How does an antibody grip a surface where opposite charges sit beside greasy side chains and the bare backbone of a strand? Each calls for a different partner, and a few loops have to supply them all. That is the problem posed by our target, an ArnR1-like winged helix-turn-helix domain-containing protein from a Candidatus Bathyarchaeota archaeon.

Here is the target sequence, which may be one domain of the protein: MVDGLAGKRRGRIEIMMDILDRASKGMNKTDIGYGANLNLNMVNGYLPLLMKRGLIVRVDGETGDIFRITQKGRKVLKNYREIEKIT

And here is the starting antibody Fv: VH: EVQLVESGPALVKPTQTLTLTCSFSGFSLSTTHAIVSWIRQPPGKALEWLALIDTEGDSDYITYSSSLKTRLTISKDTSKSQVVLTMTNMDPVDTATYYCARIELTGTTIRRIFDLWGRGTLVTVSS VL: QPVLTQPPSASGTPGQRVTISCSGSSSNIGSYYASWYQQVPGTAPKLLIYGNNKRPSGVPDRFSGSKSATSASLAISGLQSEDEADYYCAAPAGRYSDGAVFGGGTKLTVL

Predicted starting complex, target first:
Amino acid sequence: MVDGLAGKRRGRIEIMMDILDRASKGMNKTDIGYGANLNLNMVNGYLPLLMKRGLIVRVDGETGDIFRITQKGRKVLKNYREIEKIT
Amino acid sequence: EVQLVESGPALVKPTQTLTLTCSFSGFSLSTTHAIVSWIRQPPGKALEWLALIDTEGDSDYITYSSSLKTRLTISKDTSKSQVVLTMTNMDPVDTATYYCARIELTGTTIRRIFDLWGRGTLVTVSS
Amino acid sequence: QPVLTQPPSASGTPGQRVTISCSGSSSNIGSYYASWYQQVPGTAPKLLIYGNNKRPSGVPDRFSGSKSATSASLAISGLQSEDEADYYCAAPAGRYSDGAVFGGGTKLTVL
């Protein structure tokens, strides 16, 4: 399921980049899902992948974790946007 | 063993700019990610957080104390494994011991605590 | 003025239990983990308690922490002369980019 609640279809890479963009200042799972038009199951599927790749870090929170883009993630997002402009 | 060591002038005159360096040993910023804060402590007074820099890559998560941000600049020199703090327009009330400290990063998790501190460097601001 | 409020001093005799309070707000201790630092005079602070109540390796179990609502507490049982130090509570100030806030510190005297 790649297109969440908005009904628009996106590829996996675009979804990953949308998550990175929403996590720029740190955001919990619910707000990431809302901002990237993903249900919770999709968020739970993508966040571990992005963390394994070093693109997002978890910031320990007592009442809920916050997920924040890493510097590596910002570089990947920037490069994706540059490639998208050329192609 | 990873260590942090602060260096800079012991004496600064009012209005001058202070430059402090935090040097890592047992650790290379060119190959290893660190999150570093500067924290100061006036003699006999409480700790005050000043600034933070995330040293990963060529990008910069940099934040400053809101009350001091117009006077502070934090940067890194990864080739020297150093973090640098600059504070402009020094005043006698800025007399303090200045510490650099590492924020704990465990795998892919940041625990907003200072798990490693330098020994501190006393900066006196006096005419 | 420090954002987190601590008593400026505390005292006890060897073997006693002493508690040090730390009063914050919903924007710091009420929403984020509290931590405590011990500062022996003339030395840098050292992490003593994190995650409200957890001890790093090397910290004796006579040090304990707790949190209730917007307040944190450090307890030292079996007080010893080497526990004479300044104690600071700390918490995140909010979002990751907002840094940390410290208490005003408590000077503990062992009588």

All structures and binding outcomes here are computed, not measured. Numbering runs sequentially along each chain. Antibody residues carry VH or VL, and unlabelled residues belong to the target.

At the start, CDR-H3 runs alongside the target's Val57 to Asp60, pairing backbone with backbone. CDR-H2 faces Arg68, Gln71 and Arg74, while CDR-L1 covers the acidic loop from Asp60 to Glu62. We compare each mutant with the running best, initially this design.

We begin with VH Arg111Gln and VL Tyr33Lys, and the predicted binding is weakened. VH Arg111 in CDR-H3 forms a salt bridge with Asp60, which neutral glutamine cannot, and VL Tyr33 lies against Asp60, Gly61 and Glu62. Lysine might seem suited to that loop, but the mutant has no reliable pose to inspect.

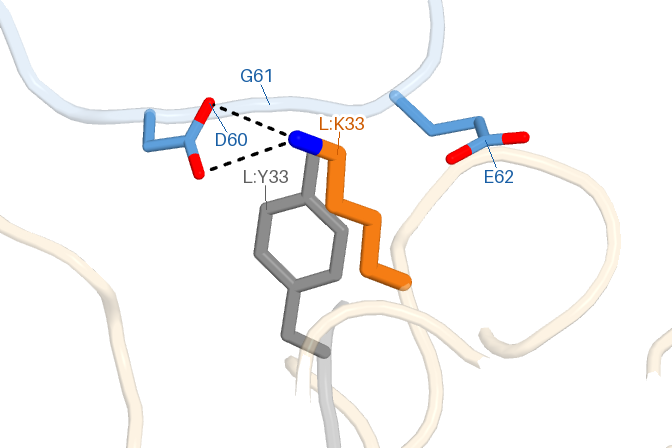
VL Tyr33Lys beside Asp60, Gly61 and Glu62, with the old side chain gray, the new one orange and target residues blue. Only one of the repeated predictions is pictured each time, with dashes for its possible hydrogen bonds; only those that persist from model to model count as bonds in the text.

What we model next is VH Tyr61Arg with VH Ile110Leu, and it appears to enhance binding. VH Tyr61 in CDR-H2 gives up hydrogen bonds to Ser24, Ile69 and Arg74. Its replacement sits against the like-charged Arg68, and VH Asp54 loses its salt bridge there. VH Leu110 keeps the backbone pairing and the Val59 contact, while VH Ser59 gains a hydrogen bond to Gln71. These contacts hardly explain a gain, but both changes enter the running best.

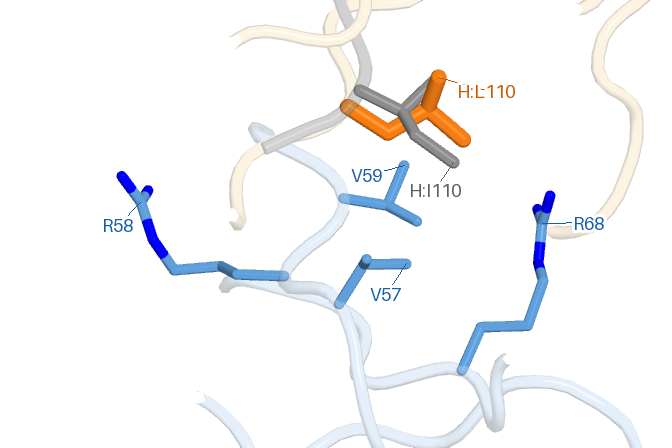
VH Ile110Leu with Val57, Arg58, Val59 and Arg68.

With VH Thr32Ser, VH Arg61Asp and VL Asp98Leu, the predicted interaction benefits greatly. VH Asp61 replaces a like-charge encounter with salt bridges to Arg68 and Arg74, and VH Asp54 recovers its bridge to Arg68. In CDR-L3, VL Leu98 rests against Arg68 where aspartate paired with its charge. VH 32 makes no lasting contact either way. The charge reversal is a plausible cause, though it is not isolated, and we carry all three forward.

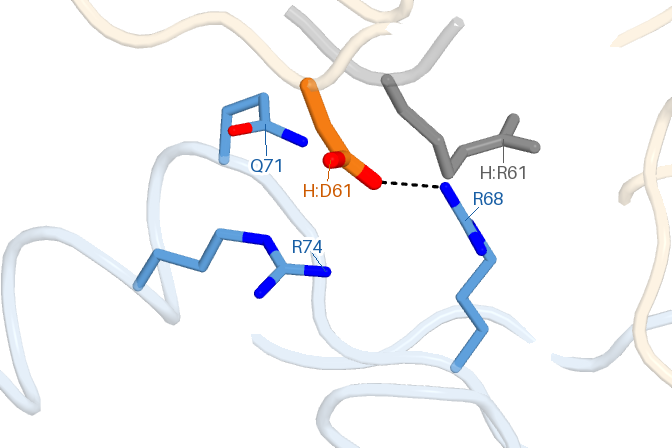
VH Arg61Asp with Arg68, Gln71 and Arg74.

Introduced together, VH Leu110Ser, VL Tyr96Lys and VL Leu98Arg are a large setback for predicted binding. No dependable pose emerges. Serine is too small and polar to cover Val57 and Val59 as leucine does, lysine removes a ring from Gly26, Met27 and Ile66, and arginine brings positive charge toward Arg68. Any of these could be responsible.

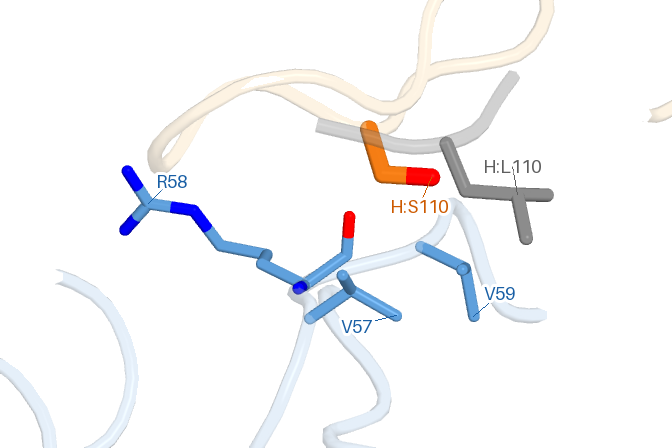
VH Leu110Ser with Val57, Arg58 and Val59.

The mutant with VH Asp61Asn, VL Tyr32Arg and VL Leu98Arg is one to drop, predicted to bind far worse. The model cannot place it with confidence. VL Tyr32 only grazes Glu62, so I suspect the other changes: asparagine removes the charge that pairs with Arg68 and Arg74, just as another arginine arrives nearby.

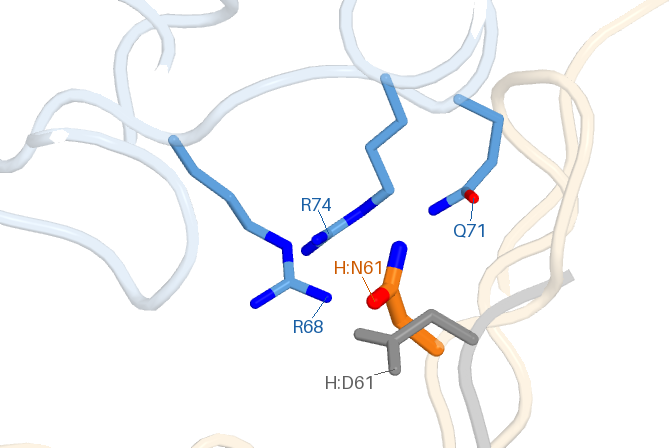
VH Asp61Asn overlaid on the earlier design's pose, with Arg68, Gln71 and Arg74.

The consequence of VH Glu56Tyr, VH Leu110Val and VL Tyr32His is weaker predicted binding. VH Glu56 touches Gln71 and hydrogen bonds to the Lys72 backbone, whereas tyrosine merely leans on Lys72. VH Val110 retains leucine's contacts, and VL His32 stays peripheral. The visible loss is in CDR-H2, where VH Asp54 also leaves Gln71.

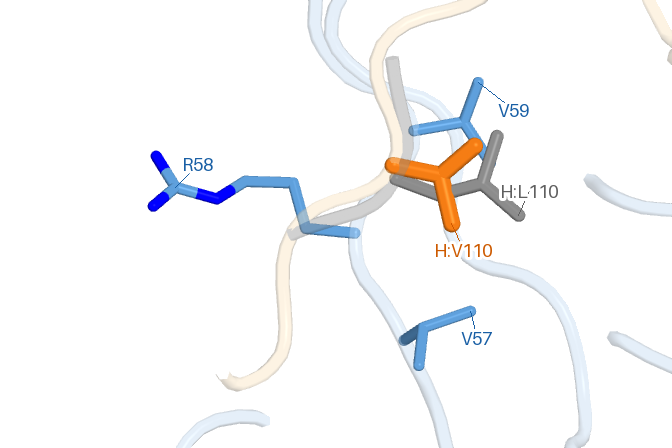
VH Leu110Val with Val57, Arg58 and Val59.

For VH Ser59Glu, VH Asp60Ser and VL Tyr96Asn, the computed call is weakened binding. VL Asn96 trades packing on Met27 and Ile66 for hydrogen bonds to Lys25, Gly26 and Arg68. VH 59 loses its hydrogen bond to Gln71, VH 60 remains marginal, and the bridge from VH Asp54 to Arg68 disappears. The new polar contacts, including one from VL Arg95 to Asp31, apparently do not compensate.

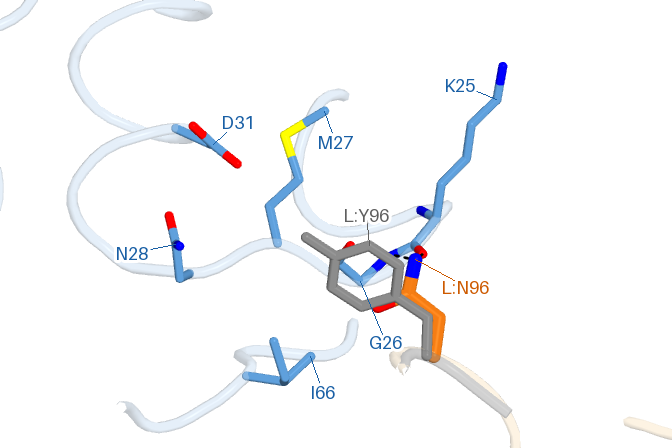
VL Tyr96Asn with Lys25, Gly26, Met27, Asn28, Asp31 and Ile66.

Now we model VH Glu56Leu, VH Ile103Val and VL Tyr32Phe, which appear to enhance binding. VH 56 moves from Gln71 and Lys72 to nestle against Ile69, Thr70 and Arg74, whose carbon-rich parts plausibly suit leucine. In CDR-H1, VH Ser32 and VH His33 gain hydrogen bonds to Gln71, although VH Asp58 loses a salt bridge with Lys75. The other two changed residues make little or no contact, so leucine is the likeliest contributor. All three join the running best.

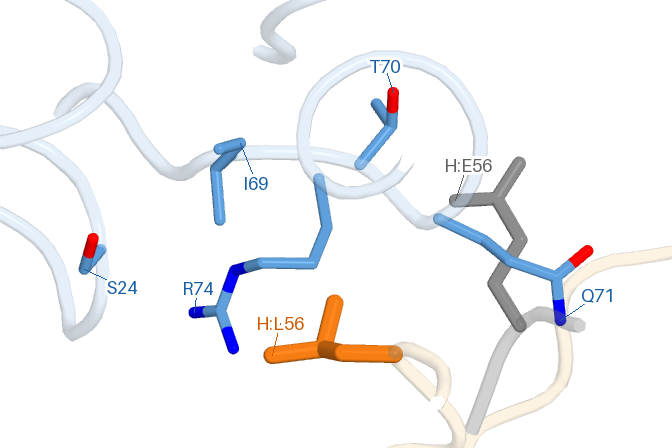
VH Glu56Leu, with the old binder overlaid on the new pose, beside Ser24, Ile69, Thr70, Gln71 and Arg74.

With VH Asp54Lys, VH Asp61Ala and VL Ser31Arg, the predicted interaction suffers badly. Both aspartates pair with Arg68 in the running best; here one reverses its charge and the other loses it. VL Ser31 only skirts Glu62 and Thr63. Without a trustworthy pose, blaming the stripped acidic patch remains an inference.

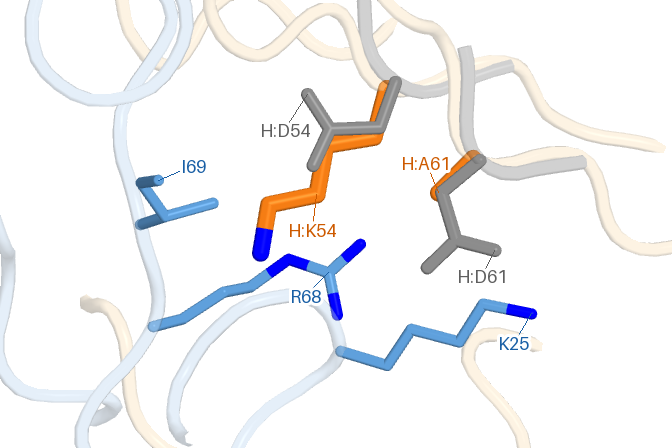
VH Asp54Lys and VH Asp61Ala overlaid on the earlier design's pose, with Lys25, Arg68 and Ile69.

Brought into this binder, VH Asp58Ser, VH Arg111Lys and VH Arg112Asn are a major setback for modelled binding. Serine cannot keep the salt bridge to Lys78, lysine lacks the flat guanidinium that arginine offers Asp60, and asparagine has less reach toward Val59. The pose is too uncertain to say which matters.

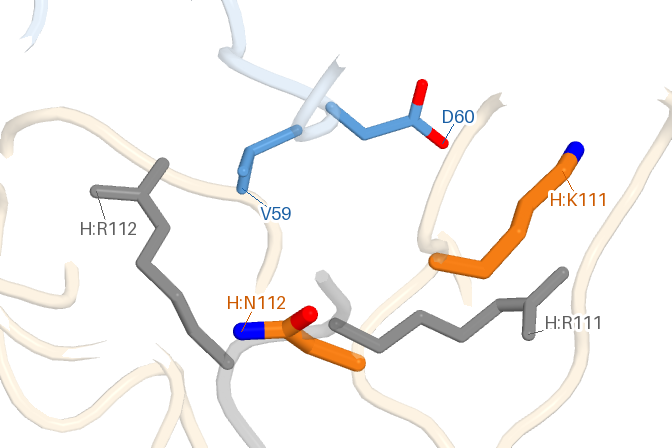
VH Arg111Lys and VH Arg112Asn with Val59 and Asp60.

The mutant carrying VL Tyr33Leu, VL Tyr96Phe and VL Leu98Phe goes aside, predicted to bind worse. All three positions still pack against the same partners. What disappears is the tyrosines' hydrogen bonding, from VL 33 to the Gly61 backbone and from VL 96 to Asn28. That suggests these residues offer more than bulk.

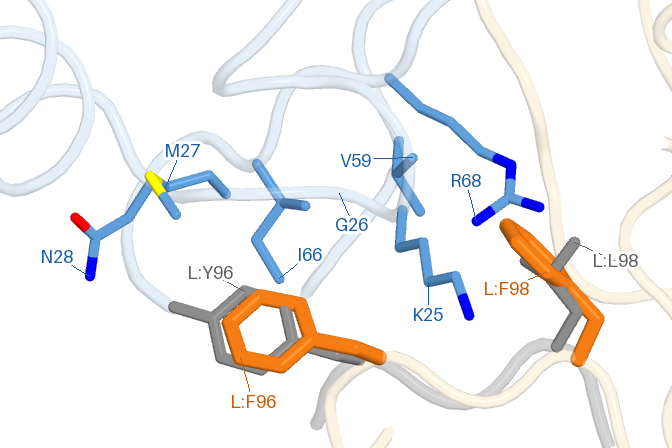
VL Tyr96Phe and VL Leu98Phe with Lys25, Gly26, Met27, Asn28, Val59, Ile66 and Arg68.

From VH Leu105Tyr and VL Tyr33Ile, the modelled result is weakened binding. VH 105 in CDR-H3 touches Val57 either way, but VL Ile33 reaches only Asp60, giving up Gly61 and Glu62. CDR-H1 also loses its hydrogen bonds to Gln71. New contacts from VH Asp61 to Lys25 and from VH Arg112 to Asp60 seem not to cover the cost.

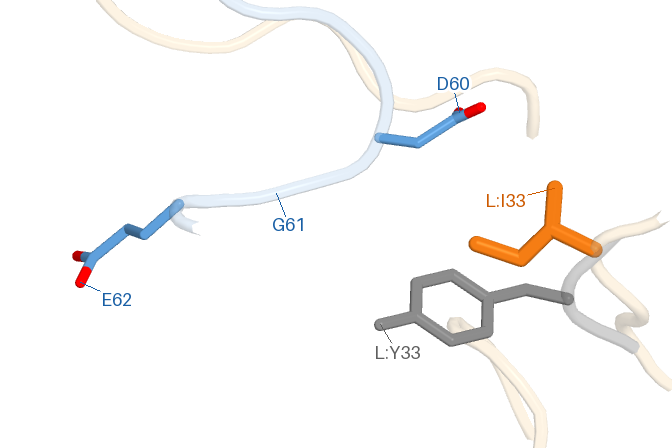
VL Tyr33Ile with Asp60, Gly61 and Glu62.

For VH Ser59Thr, VL Tyr33Ala and VL Arg95Tyr, the prediction is greatly weakened binding. VL Ala33, with just a methyl group, lets go of the acidic loop, and VH Thr59 loses serine's backbone hydrogen bond to Arg74. VL Tyr95 settles on Ile66, which arginine only brushes, and VH Arg112 gains a bridge to Asp60, but the losses apparently dominate.

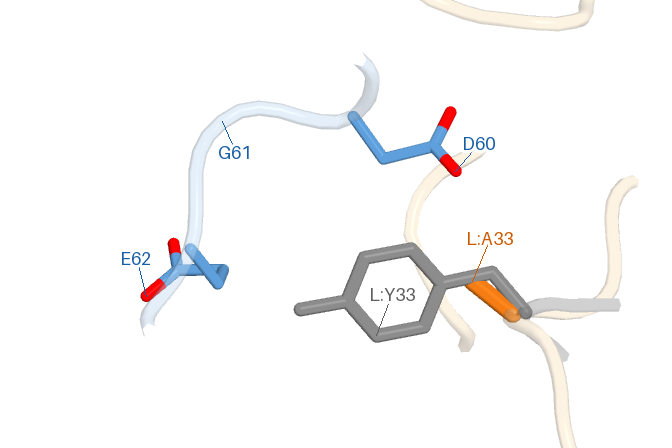
VL Tyr33Ala with Asp60, Gly61 and Glu62.

Here we model VH Ser32Leu, VH Gly107Leu and VL Phe32Leu, and they appear to impair binding severely. VH Ser32 bonds to Gln71 through its backbone, while VH Gly107 and VL Phe32 lie at the fringes of Val57 and Glu62. No convincing pose results. Perhaps leucine crowds the two small VH positions, or CDR-H3 needs glycine's flexibility.

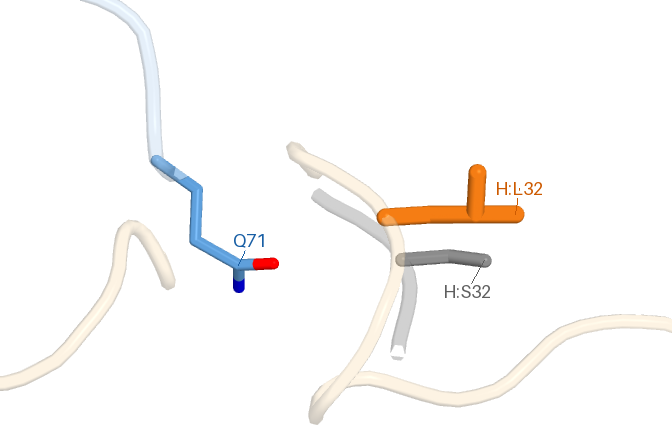
VH Ser32Leu overlaid on the earlier design's pose, with Gln71.

With VH His33Asp, VH Thr108Tyr and VH Leu110Ile, the computed interaction suffers greatly. VH Asp33 abandons histidine's contacts with Thr70 and Gln71, and neighbouring hydrogen bonds to Gln71 go too. VH Tyr108 shifts from Met51 to Gly54 and Val57, while VH Ile110 keeps leucine's partners. The backbone pairing survives, so it evidently is not sufficient.

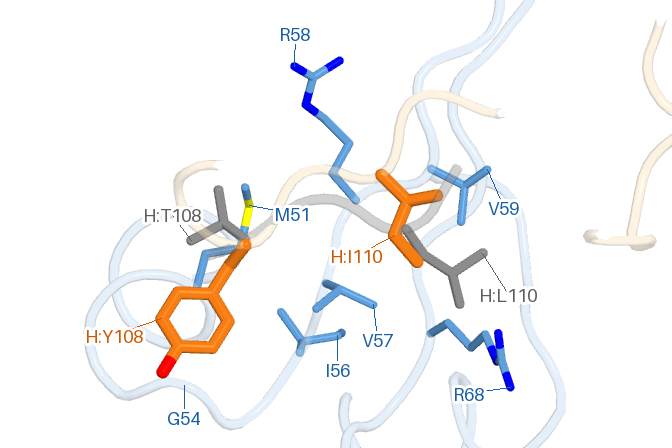
VH Leu110Ile and VH Thr108Tyr with Met51, Gly54, Ile56, Val57, Arg58, Val59 and Arg68.

Introducing VH Leu56Ile, VH Gly107Thr and VL Tyr96Val is a large setback for expected binding. Isoleucine, branching closer to the backbone, keeps Ile69 and Arg74 but misses Thr70. VL Val96 retains only Ile66 of tyrosine's partners, and VH Thr107 adds little. With the CDR-H1 bonds to Gln71 also gone, the interface seems to loosen in several places.

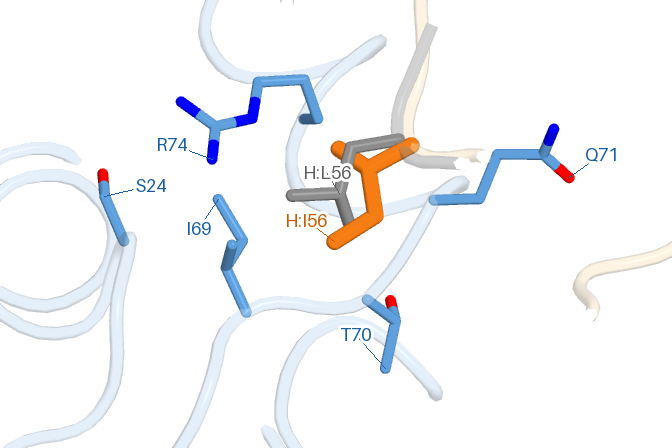
VH Leu56Ile with Ser24, Ile69, Thr70, Gln71 and Arg74.

The VH Asp61Gln and VL Leu98Glu mutant is discarded, predicted to bind far worse. VH Gln61 hydrogen bonds to Ser24 and Arg68 but cannot form aspartate's salt bridge. VL Glu98 supplies a bridge to Arg68 instead, in place of leucine's packing, while VH Leu110 slips off Val57. Where the negative charge sits may matter as much as having it.

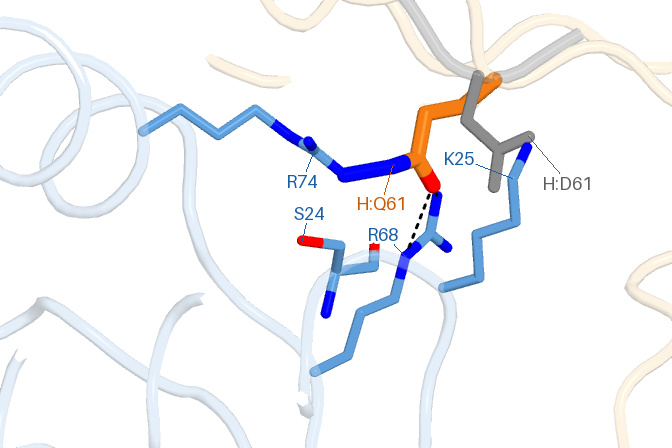
VH Asp61Gln with Ser24, Lys25, Arg68 and Arg74.

The predicted consequence of VH Leu110Ile and VL Ser31His is weakened binding. Neither position changes partners, so the local contacts do not explain it. Elsewhere, VH Thr108 leaves Met51 and CDR-H1 loses its hydrogen bonds to Gln71, which may reflect a small shift in the pose.

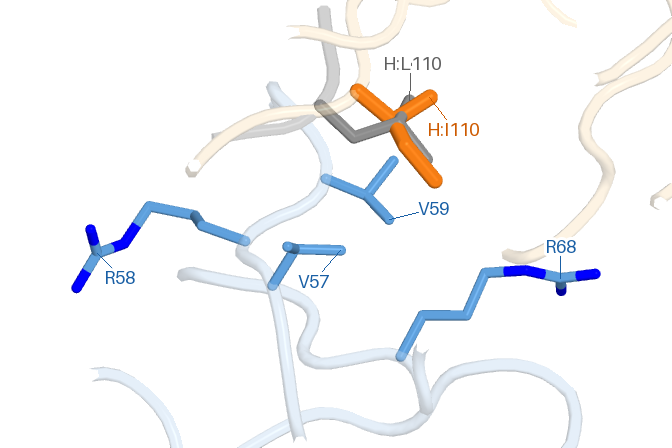
VH Leu110Ile with Val57, Arg58, Val59 and Arg68.

The overall best therefore carries VH Thr32Ser, VH Glu56Leu, VH Tyr61Asp, VH Ile103Val, VH Ile110Leu, VL Tyr32Phe and VL Asp98Leu. It has a confidently modelled interface and is predicted to bind far better than the start.

Here is its sequence: VH: EVQLVESGPALVKPTQTLTLTCSFSGFSLSTSHAIVSWIRQPPGKALEWLALIDTLGDSDDITYSSSLKTRLTISKDTSKSQVVLTMTNMDPVDTATYYCARVELTGTTLRRIFDLWGRGTLVTVSS VL: QPVLTQPPSASGTPGQRVTISCSGSSSNIGSFYASWYQQVPGTAPKLLIYGNNKRPSGVPDRFSGSKSATSASLAISGLQSEDEADYYCAAPAGRYSLGAVFGGGTKLTVL

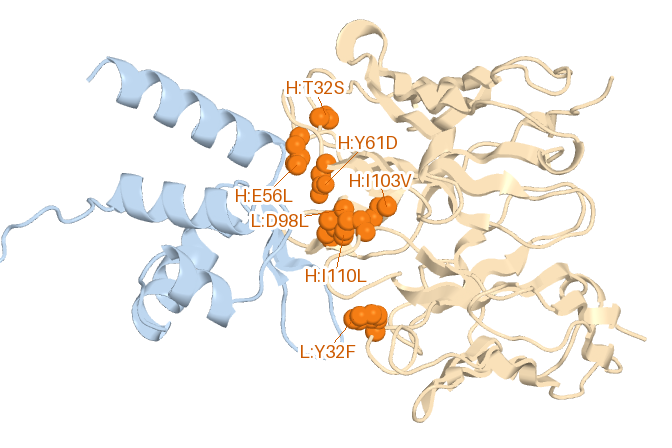
The whole final complex, with the target pale blue, the binder pale orange and side chains that differ from the start as orange spheres.

So what does this target want? Remembering that the changes always come in groups, the predictions favor aspartates at VH 54 and VH 61 facing Arg68, with leucine at VL 98 alongside and another aspartate at VH 58 for Lys78. They favor leucine at VH 56 against Ile69, Thr70 and Arg74, with VH Ser32 and VH His33 holding Gln71.

Along the strand, they favor CDR-H3 backbone pairing through VH Thr108 and VH Leu110, with that leucine covering Val57 and Val59, and VH Arg111 meeting Asp60. Tyrosines at VL 33 and VL 96 supply both packing and hydrogen bonds to the target's loops. What the predictions suggest avoiding is replacing those tyrosines, enlarging VH Gly107, swapping the leucines at VH 56 and VH 110 for beta-branched residues, or stripping the acidic patch that faces Arg68.